# An antibody Fv against a Pseudomonadota ACT domain

An isoleucine in a loop between a helix and a strand lay at the center of this site, offering both a hydrophobic side chain and an accessible backbone. It belongs to the target, an ACT domain-containing protein from Pseudomonadota. All structures and binding outcomes here were computed, and none came from an experiment.

Target sequence: MFPVAIRVEVRNNRGVLASVAAAIAEQEANIDTVSFDDRDGRYTSMDFTVEVRDRVHLARIMRRIRALDTVVRINRKKG

Starting Fv: VH: QVQLQQPGAELVKPGASVKLSCKASGYISPTDFAHWVKQRPGRGLEWIGRIFPVIGQAKYNEKFKSKATLTVDKPSSTAYMQLSSLTSEDSAVYYCARPGGGIETTFDYWGQGTTLTVSS VL: QAVVTQESALTTSPGETVTLTCRSSTGAVTEGNNFNWVQEKPDHLFTGLIGGTSNRLPGVPARFSGSLIGDKAALTITGAQTEDEAIYFCALKISMRYVFGGGTKLTVL

Structure prediction before any mutation:
Amino acid sequence: MFPVAIRVEVRNNRGVLASVAAAIAEQEANIDTVSFDDRDGRYTSMDFTVEVRDRVHLARIMRRIRALDTVVRINRKKG
Amino acid sequence: QVQLQQPGAELVKPGASVKLSCKASGYISPTDFAHWVKQRPGRGLEWIGRIFPVIGQAKYNEKFKSKATLTVDKPSSTAYMQLSSLTSEDSAVYYCARPGGGIETTFDYWGQGTTLTVSS
Amino acid sequence: QAVVTQESALTTSPGETVTLTCRSSTGAVTEGNNFNWVQEKPDHLFTGLIGGTSNRLPGVPARFSGSLIGDKAALTITGAQTEDEAIYFCALKISMRYVFGGGTKLTVL
């Protein structure tokens, strides 16, 4: 298990934190930290640190988050 | 700015279970985790675990993994810790703690603690 | 199992500068350990002082500061006061979990 930082950019709407967090938890990944980086009222950027087992696990998590219709972009922060 | 309310004392019998509460009031950030800490005289402080209230995801110190279960009730802003199969080793003061001051703070605000006495 | 070690007791006088330290059995303490300093006063009164290495919490007197000194976390009280007599705990984030030190009893005479 090791920590990975991801940034999730979403349309600014209600309940998006819960939706993204639930997607991460459904992939059996623990959320270590969460923060907002909201500089623009049109987009919300959320930073998560997540415990992952390996690269395959990370790829599954990112795919599930990317599939949410509110998600504009998801990136791994420098590793 | 957050205030954490805990009952002052609980008296329970060995082998029983107890559910300790921690009600938060004041400003509550949706990104904040709730932490639980055990204090016994001469044993210092032990981190039991934490819970992310938004989705109810808990993480535990391995030592407490079979002893403690963390939950939340979002409408009442109350975190709970259930302790099972109580023994005298579980007699302690139990605190909840939450962040409230800047980036990656963790143990900023504390409840006054619940004194648990496990006695026959 | 990670062990976090603090001085068991320190004595200082009003107006003096005192530094408490916090060491990890797993290696040098770094900013990645996200250390916190917490004060315990009589009757189980716990207050956070420092989080995120050096961030002083609102309402905490300016005489308290957190830093890294060598391979240890440090809490420095610049100009100690009699009300600073308390037990001080550090907590380190190690492997995404928190470990508390044994606490330092600070006496101010």
């Amino acid at each position: 298990m090791f920590p990975v930082a991801i940034r999730v950019e979403v349309r600014n709407n209600r309940g998006v934190l819960a939706s993204v967090a639930a997607a991460i938890a459904e992939q059996e990944a623990n959320i270590d930290t969460v923060s907002f980086d909201d500089r623009d009222g049109r987009y919300t950027s959320m930073d998560f640190t997540v415990e992952v087992r390996d690269r395959v696990h990370l790829a599954r998590i990112m795919r599930r988050i990317r599939a949410l219709d509110t998600v504009v972009r998801i990136n791994r922060k420098k590793g | 700015q957050v205030q954490l309310q805990q009952p002052g004392a609980e008296l329970v019998k060995p082998g029983a279970s107890v559910k300790l509460s921690c009600k938060a009031s004041g400003y509550i950030s949706p990104t904040d985790f709730a932490h639980w800490v055990k204090q016994r005289p001469g044993r210092g402080l032990e981190w039991i675990g934490r819970i992310f209230p938004v989705i109810g995801q808990a993480k535990y110190n391995e030592k407490f993994k079979s002893k403690a279960t963390l939950t939340v009730d979002k409408p009442s802003s109350t975190a709970y810790m259930q302790l099972s199969s109580l023994t005298s080793e579980d007699s302690a003061v139990y605190y909840c703690a939450r962040p409230g001051g800047g980036i990656e703070t963790t143990f900023d605000y504390w409840g006054q603690g619940t004194t648990l006495t496990v006695s026959s | 199992q990670a062990v976090v070690t603090q001085e068991s007791a320190l004595t200082t006088s009003p107006g003096e500068t005192v530094t408490l330290t916090c060491r990890s059995s797993t290696g040098a303490v770094t900013e990645g350990n996200n250390f916190n300093w917490v004060q315990e006063k009589p009757d189980h009164l716990f207050t956070g002082l420092i989080g995120g290495t050096s961030n002083r919490l609102p309402g905490v007197p300016a005489r308290f500061s957190g830093s890294l000194i060598g391979d240890k976390a440090a809490l420095t009280i610049t100009g100690a006061q009699t009300e600073d007599e308390a037990i001080y705990f550090c907590a380190l984030k190690i492997s995404m979990r928190y470990v508390f030190g044994g606490g330092t009893k600070l006496t101010v005479l």

H: and L: mark the antibody's heavy and light chains, numbered sequentially, and unprefixed residues belong to the target. Each step added mutations to the template, the best design so far, and was compared with it.

## The helix, the I31 loop and the acidic rim

Step 1 introduced H:T31S/H:I55T/H:K59V/L:M96F. In the template, H:T31 touched V34 and F36, H:I55 covered helix residues A21 and A22, H:K59 formed a salt bridge with E51, and L:M96 lay against F2, P3 and E51. The set was predicted to weaken binding sharply. Although the phenylalanine also reached M1 and D32, the salt bridge and the A22 contact disappeared, which probably outweighed that gain.

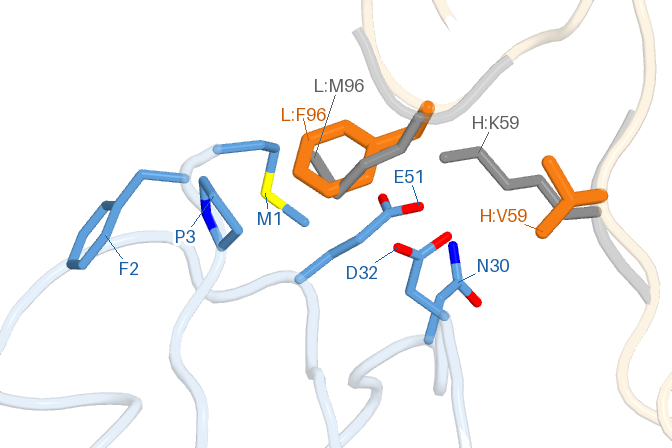
L:M96F and H:K59V near P3, N30 and E51, with old side chains gray, new ones orange and target residues blue. These views use one predicted model apiece and draw its polar contacts as dashes; the text follows the consensus of the predictions, so the two can differ.

In step 2, H:R50F/H:F52M/H:V54L/H:K59H replaced a hydrogen-bond donor to the I31 backbone, a ring against I31 and V34, a valine on L17 and A18, and the partner of E51. Predicted binding became much weaker. No reliable pose emerged, perhaps because two polar anchors were removed together.

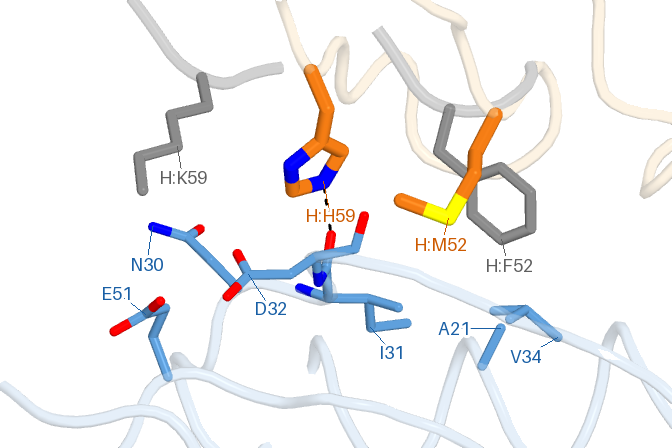
H:F52M and H:K59H near I31, V34 and E51.

Step 3 tested H:F33L/H:F52M/H:I55N/L:K93Y. H:F33 had touched I31 and D32, H:F52 and H:I55 had covered I31 and the helix, and L:K93 had formed a salt bridge with D32. A large loss of binding was predicted. The pose became uncertain, plausibly because I31 lost both rings and D32 its countercharge.

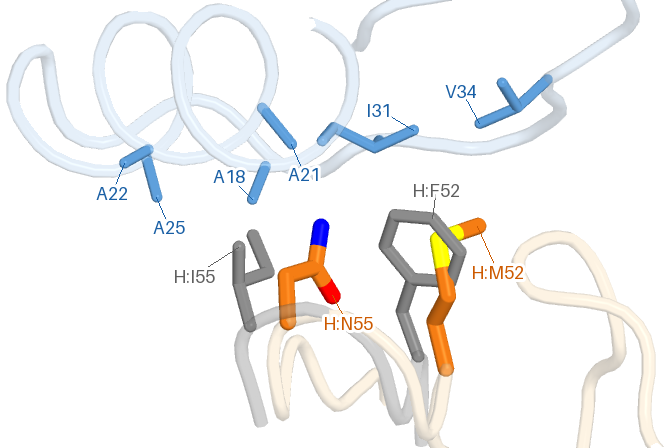
H:I55N and H:F52M overlaid on the template's pose near A21, A22 and I31.

H:P30W/H:F33V/H:Q57M/L:K93R, in step 4, changed the proline on L17, the partners of D32, and a glutamine hydrogen-bonded to the A29 and I31 backbone. These mutations were predicted to weaken binding greatly. The model was inconclusive, but methionine cannot reproduce an amide's hydrogen bonds.

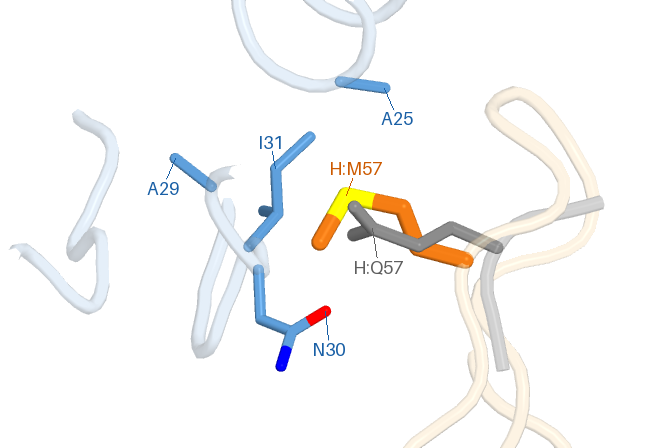
H:Q57M overlaid on the template's pose beside A29, N30 and I31.

Step 5 applied H:T31S/H:V54T/H:I55A/L:K93Q to residues touching V34, the helix and D32. Computed binding fell steeply. With no dependable pose, reduced hydrophobic cover and a missing positive charge were only plausible explanations.

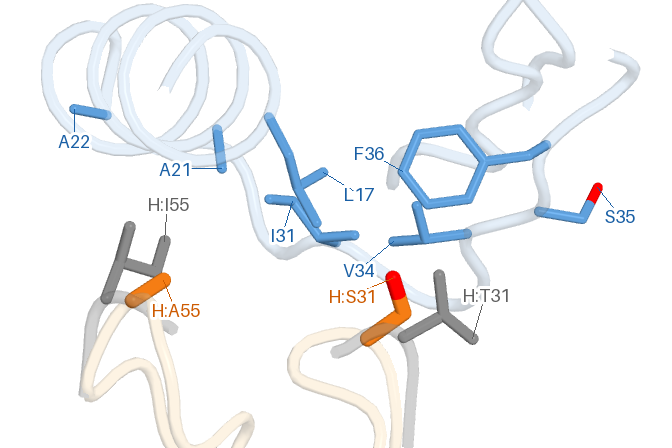
H:I55A and H:T31S overlaid on the template's pose near A21, A22, V34 and F36.

Step 6, H:P30L/H:F33Y/H:F52G/H:V54I, altered both contacts with L17 and both rings on I31. The prediction was for far weaker binding. The Fv could not be placed reliably, and glycine may have left a cavity beside I31 and V34.

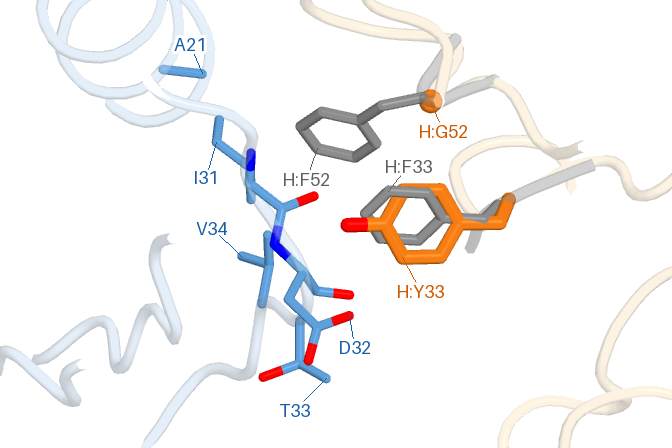
H:F33Y and H:F52G overlaid on the template's pose around I31 and V34.

In step 7, H:F33I/H:R50V/H:F52L/H:A58W replaced three partners of I31 and an alanine that grazed N30. This too was predicted to weaken binding severely, and the binding mode was unresolved. Aliphatic side chains could supply neither the rings' flat faces nor arginine's hydrogen bond.

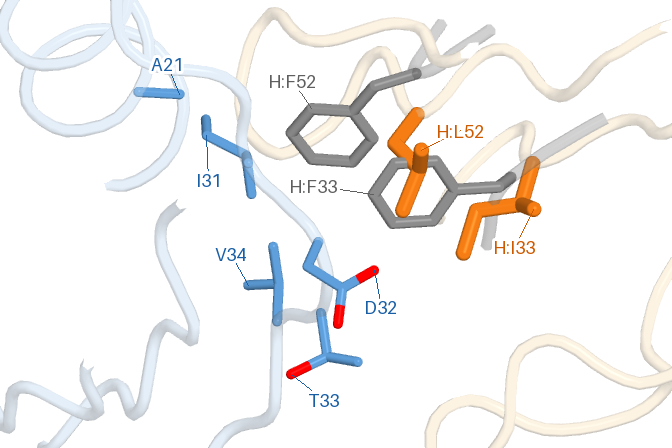
H:F33I and H:F52L overlaid on the template's pose near I31, D32 and V34.

## The acidic rim and the N-terminus

Step 8 combined H:F33S/H:F52M/L:K93R/L:M96F, changing the rings on I31, the lysine at D32 and the methionine on P3. Binding was predicted to suffer heavily. The pose was unreliable, and since arginine preserved the charge, the missing rings seemed likelier causes.

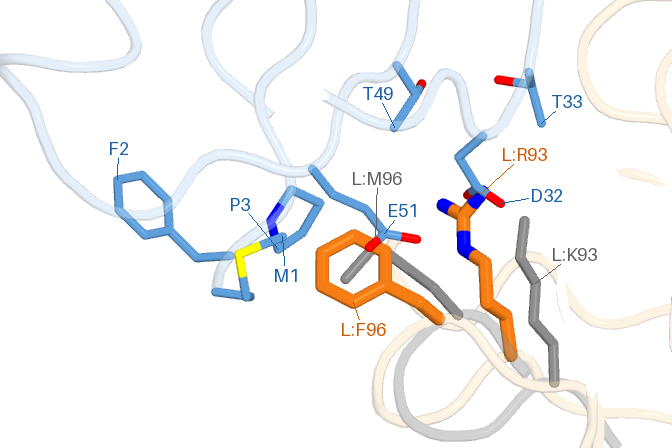
L:M96F and L:K93R near P3, D32 and E51.

H:P30M/H:R50I/L:K93Y/L:M96A followed in step 9, at residues contacting L17, I31, D32 and the N-terminus, respectively. The set was predicted to weaken binding markedly. No clear pose formed, possibly because a hydrogen bond and a salt bridge were removed at once.

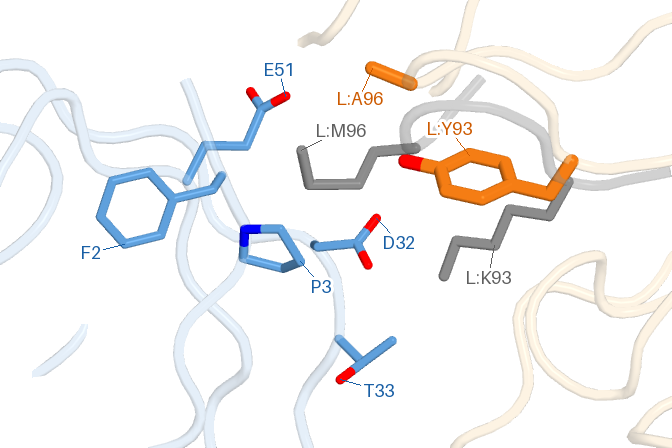
L:M96A and L:K93Y overlaid on the template's pose near P3, D32 and E51.

Step 10 made H:A58T/H:I103E/L:N34Y/L:M96A. Of the original residues, only L:M96 made substantial contact, with F2, P3 and E51. Predicted binding dropped a long way. The placement was uncertain, though alanine was probably too short to cover that patch.

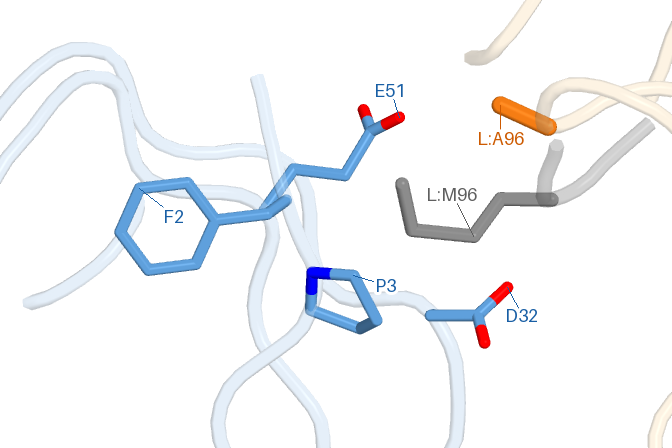
L:M96A overlaid on the template's pose beside F2, P3 and E51.

## The hydrophobic center and surrounding loops

In step 11, H:F33Y/H:V54L/H:I55A/H:A58G changed a ring on I31, two helix contacts and the alanine near N30. Much weaker binding was predicted, without a trustworthy pose. The added hydroxyl or the altered fit against the helix could have been responsible.

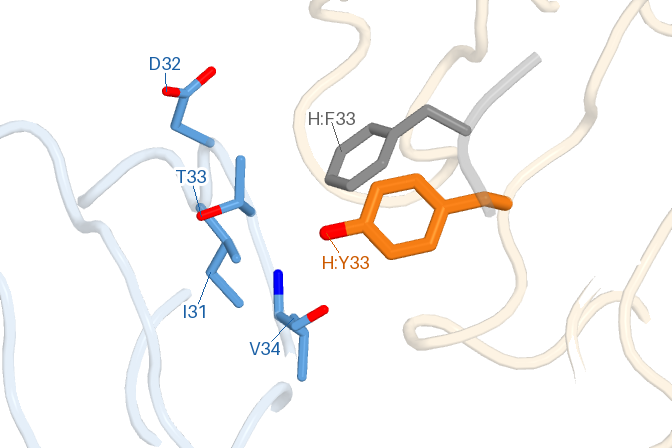
H:F33Y near I31, D32 and V34.

Step 12 tried H:I28Y/H:T106A/L:F35A/L:M96L, where only the methionine, on F2, P3 and E51, had steady target contacts. The mutations were predicted to weaken binding substantially. Leucine kept P3 and E51 but lost F2, while H:P30 left L17 and H:I55 left A22. Those distant losses suggested a shift in the supporting loops.

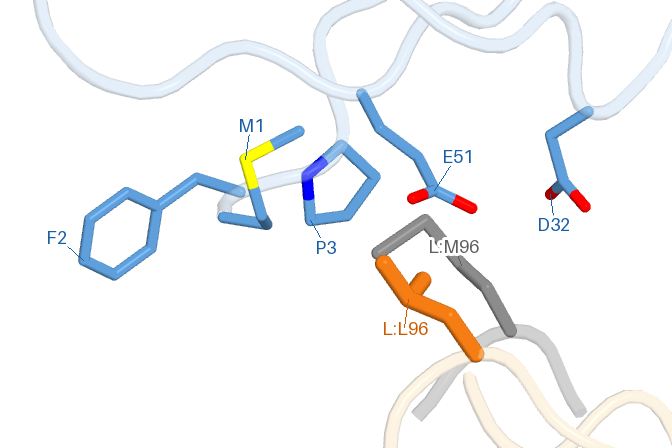
L:M96L near F2, P3 and E51.

Step 13, H:I103P/L:S95G/L:M96L/L:Y98W, changed the same methionine and three residues without steady contacts. Predicted binding was again far weaker. Leucine touched M1 and E51, H:K59 added packing against E51, and H:I55 lost A22. The new proline and glycine may have disturbed the loop conformations.

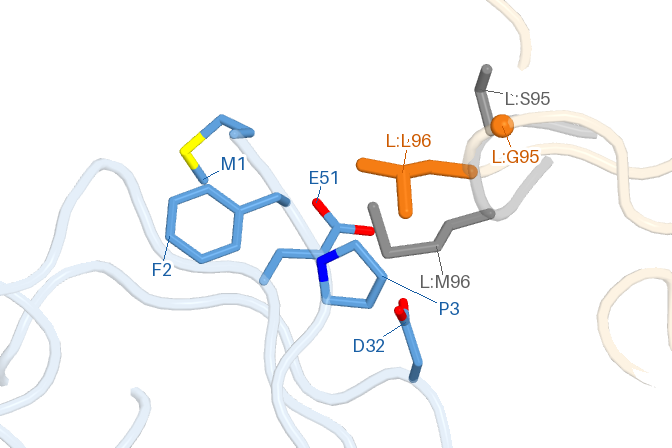
L:M96L and L:S95G near M1, P3 and E51.

## CDR-H3 and the target strand

Step 14 introduced H:P99V/H:G102T/H:E104N/H:T105Q into CDR-H3, at positions with no steady target contact. This set was predicted to strengthen binding, and it became the template. H:Q105 rested against T33, while H:T102 brushed T33, V34 and S35. The loop probably fitted the strand better, and removing a negative charge may have helped near this acidic surface, but no mutation was isolated.

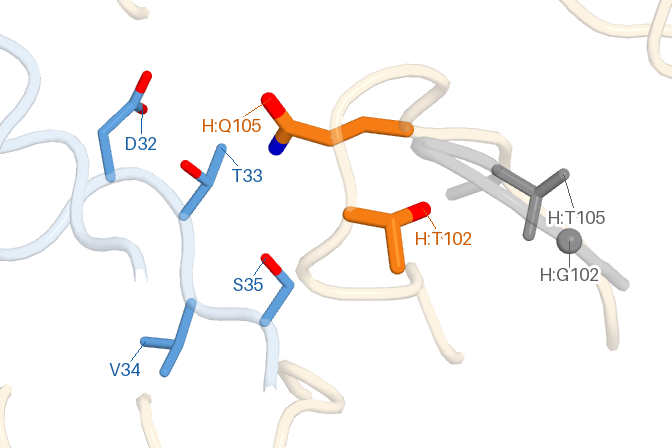
H:T105Q and H:G102T along D32, T33, V34 and S35.

Step 15 tested H:T31N/H:F33Y/H:V54M/H:A58V. The old residues touched, in order, V34 and F36; I31, T33 and V34; L17 and A18; and, faintly, N30. A large weakening of binding was predicted. Asparagine and tyrosine nevertheless hydrogen-bonded to the V34 and I31 backbone, and H:R50 gained a bond to N30. However, the ring's packing was lost, as was the L:M96 contact with F2, so the new bonds may not have repaid the cost of burying polar groups.

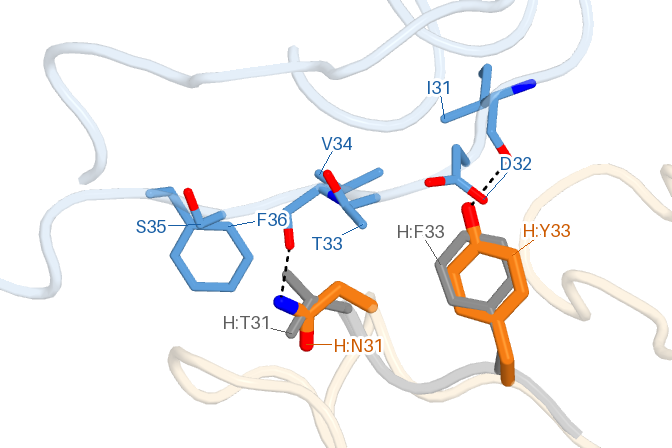
H:F33Y and H:T31N near I31, V34 and F36.

In step 16, H:A34I/H:I103E/L:M96L/L:Y98W changed three residues without steady contacts and the methionine on M1, F2, P3 and E51. Binding was predicted to strengthen, so the variant became the template. Leucine retained all but F2, H:E103 grazed T33, and H:K59 gained N30. These small changes did not explain the gain. All but H:A34I had appeared in weaker variants, so that mutation or the surrounding context may have mattered.

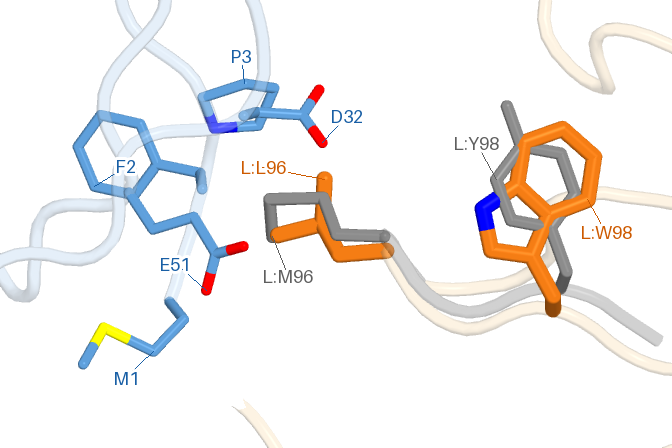
L:M96L and L:Y98W near M1, P3 and E51.

Step 17 applied H:V54T/H:Q57H/H:G101A/H:E103Q. H:V54 had covered L17 and A18, H:Q57 had bonded to the A29 and I31 backbone, H:G101 had made a backbone hydrogen bond with V34, and H:E103 had grazed T33. The set was predicted to weaken binding greatly. Threonine lost L17, histidine touched A25 and N30 without those hydrogen bonds, and H:Q103 made no steady contact. Alanine only brushed V34 and S35, suggesting that its methyl group obstructed backbone pairing.

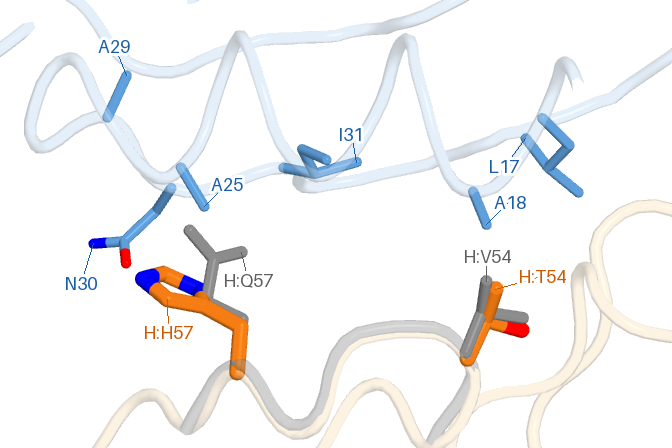
H:Q57H and H:V54T near L17, A18, A29 and I31.

## The whole interface

The best design came from step 16 and carried the mutations of steps 14 and 16. It was predicted to bind far more strongly than the starting Fv, with a confidently modelled interface.

Final Fv: VH: QVQLQQPGAELVKPGASVKLSCKASGYISPTDFIHWVKQRPGRGLEWIGRIFPVIGQAKYNEKFKSKATLTVDKPSSTAYMQLSSLTSEDSAVYYCARVGGTENQTFDYWGQGTTLTVSS VL: QAVVTQESALTTSPGETVTLTCRSSTGAVTEGNNFNWVQEKPDHLFTGLIGGTSNRLPGVPARFSGSLIGDKAALTITGAQTEDEAIYFCALKISLRWVFGGGTKLTVL

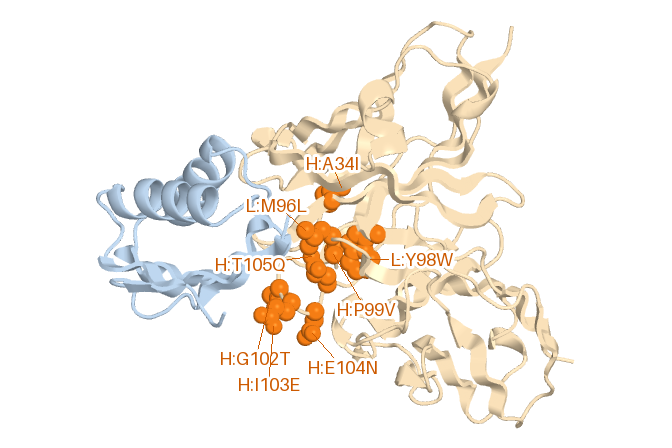
The final complex, with the target pale blue, the Fv pale orange and side chains that differ from the start as orange spheres.

Because mutations always came in groups, preferences at individual positions remain inferences. The predictions favored phenylalanines at H:33 and H:52 over I31 and V34, with H:P30, H:V54 and H:I55 providing hydrophobic cover for the helix and H:T31 meeting V34 and F36. The target's backbone called for hydrogen-bond partners: H:R50 and H:Q57 at the loop, H:G101 at V34, and H:Q105 at D32. Lysines at L:93 and H:59 matched the charges of D32 and E51, while leucine or methionine at L:96 covered P3.

The predictions favored keeping that core while adjusting CDR-H3 and nearby supporting residues, although not every such adjustment helped. They disfavored combinations that replaced the rings, shortened the helix contacts or made them polar, or removed salt bridges and hydrogen bonds to the target's backbone.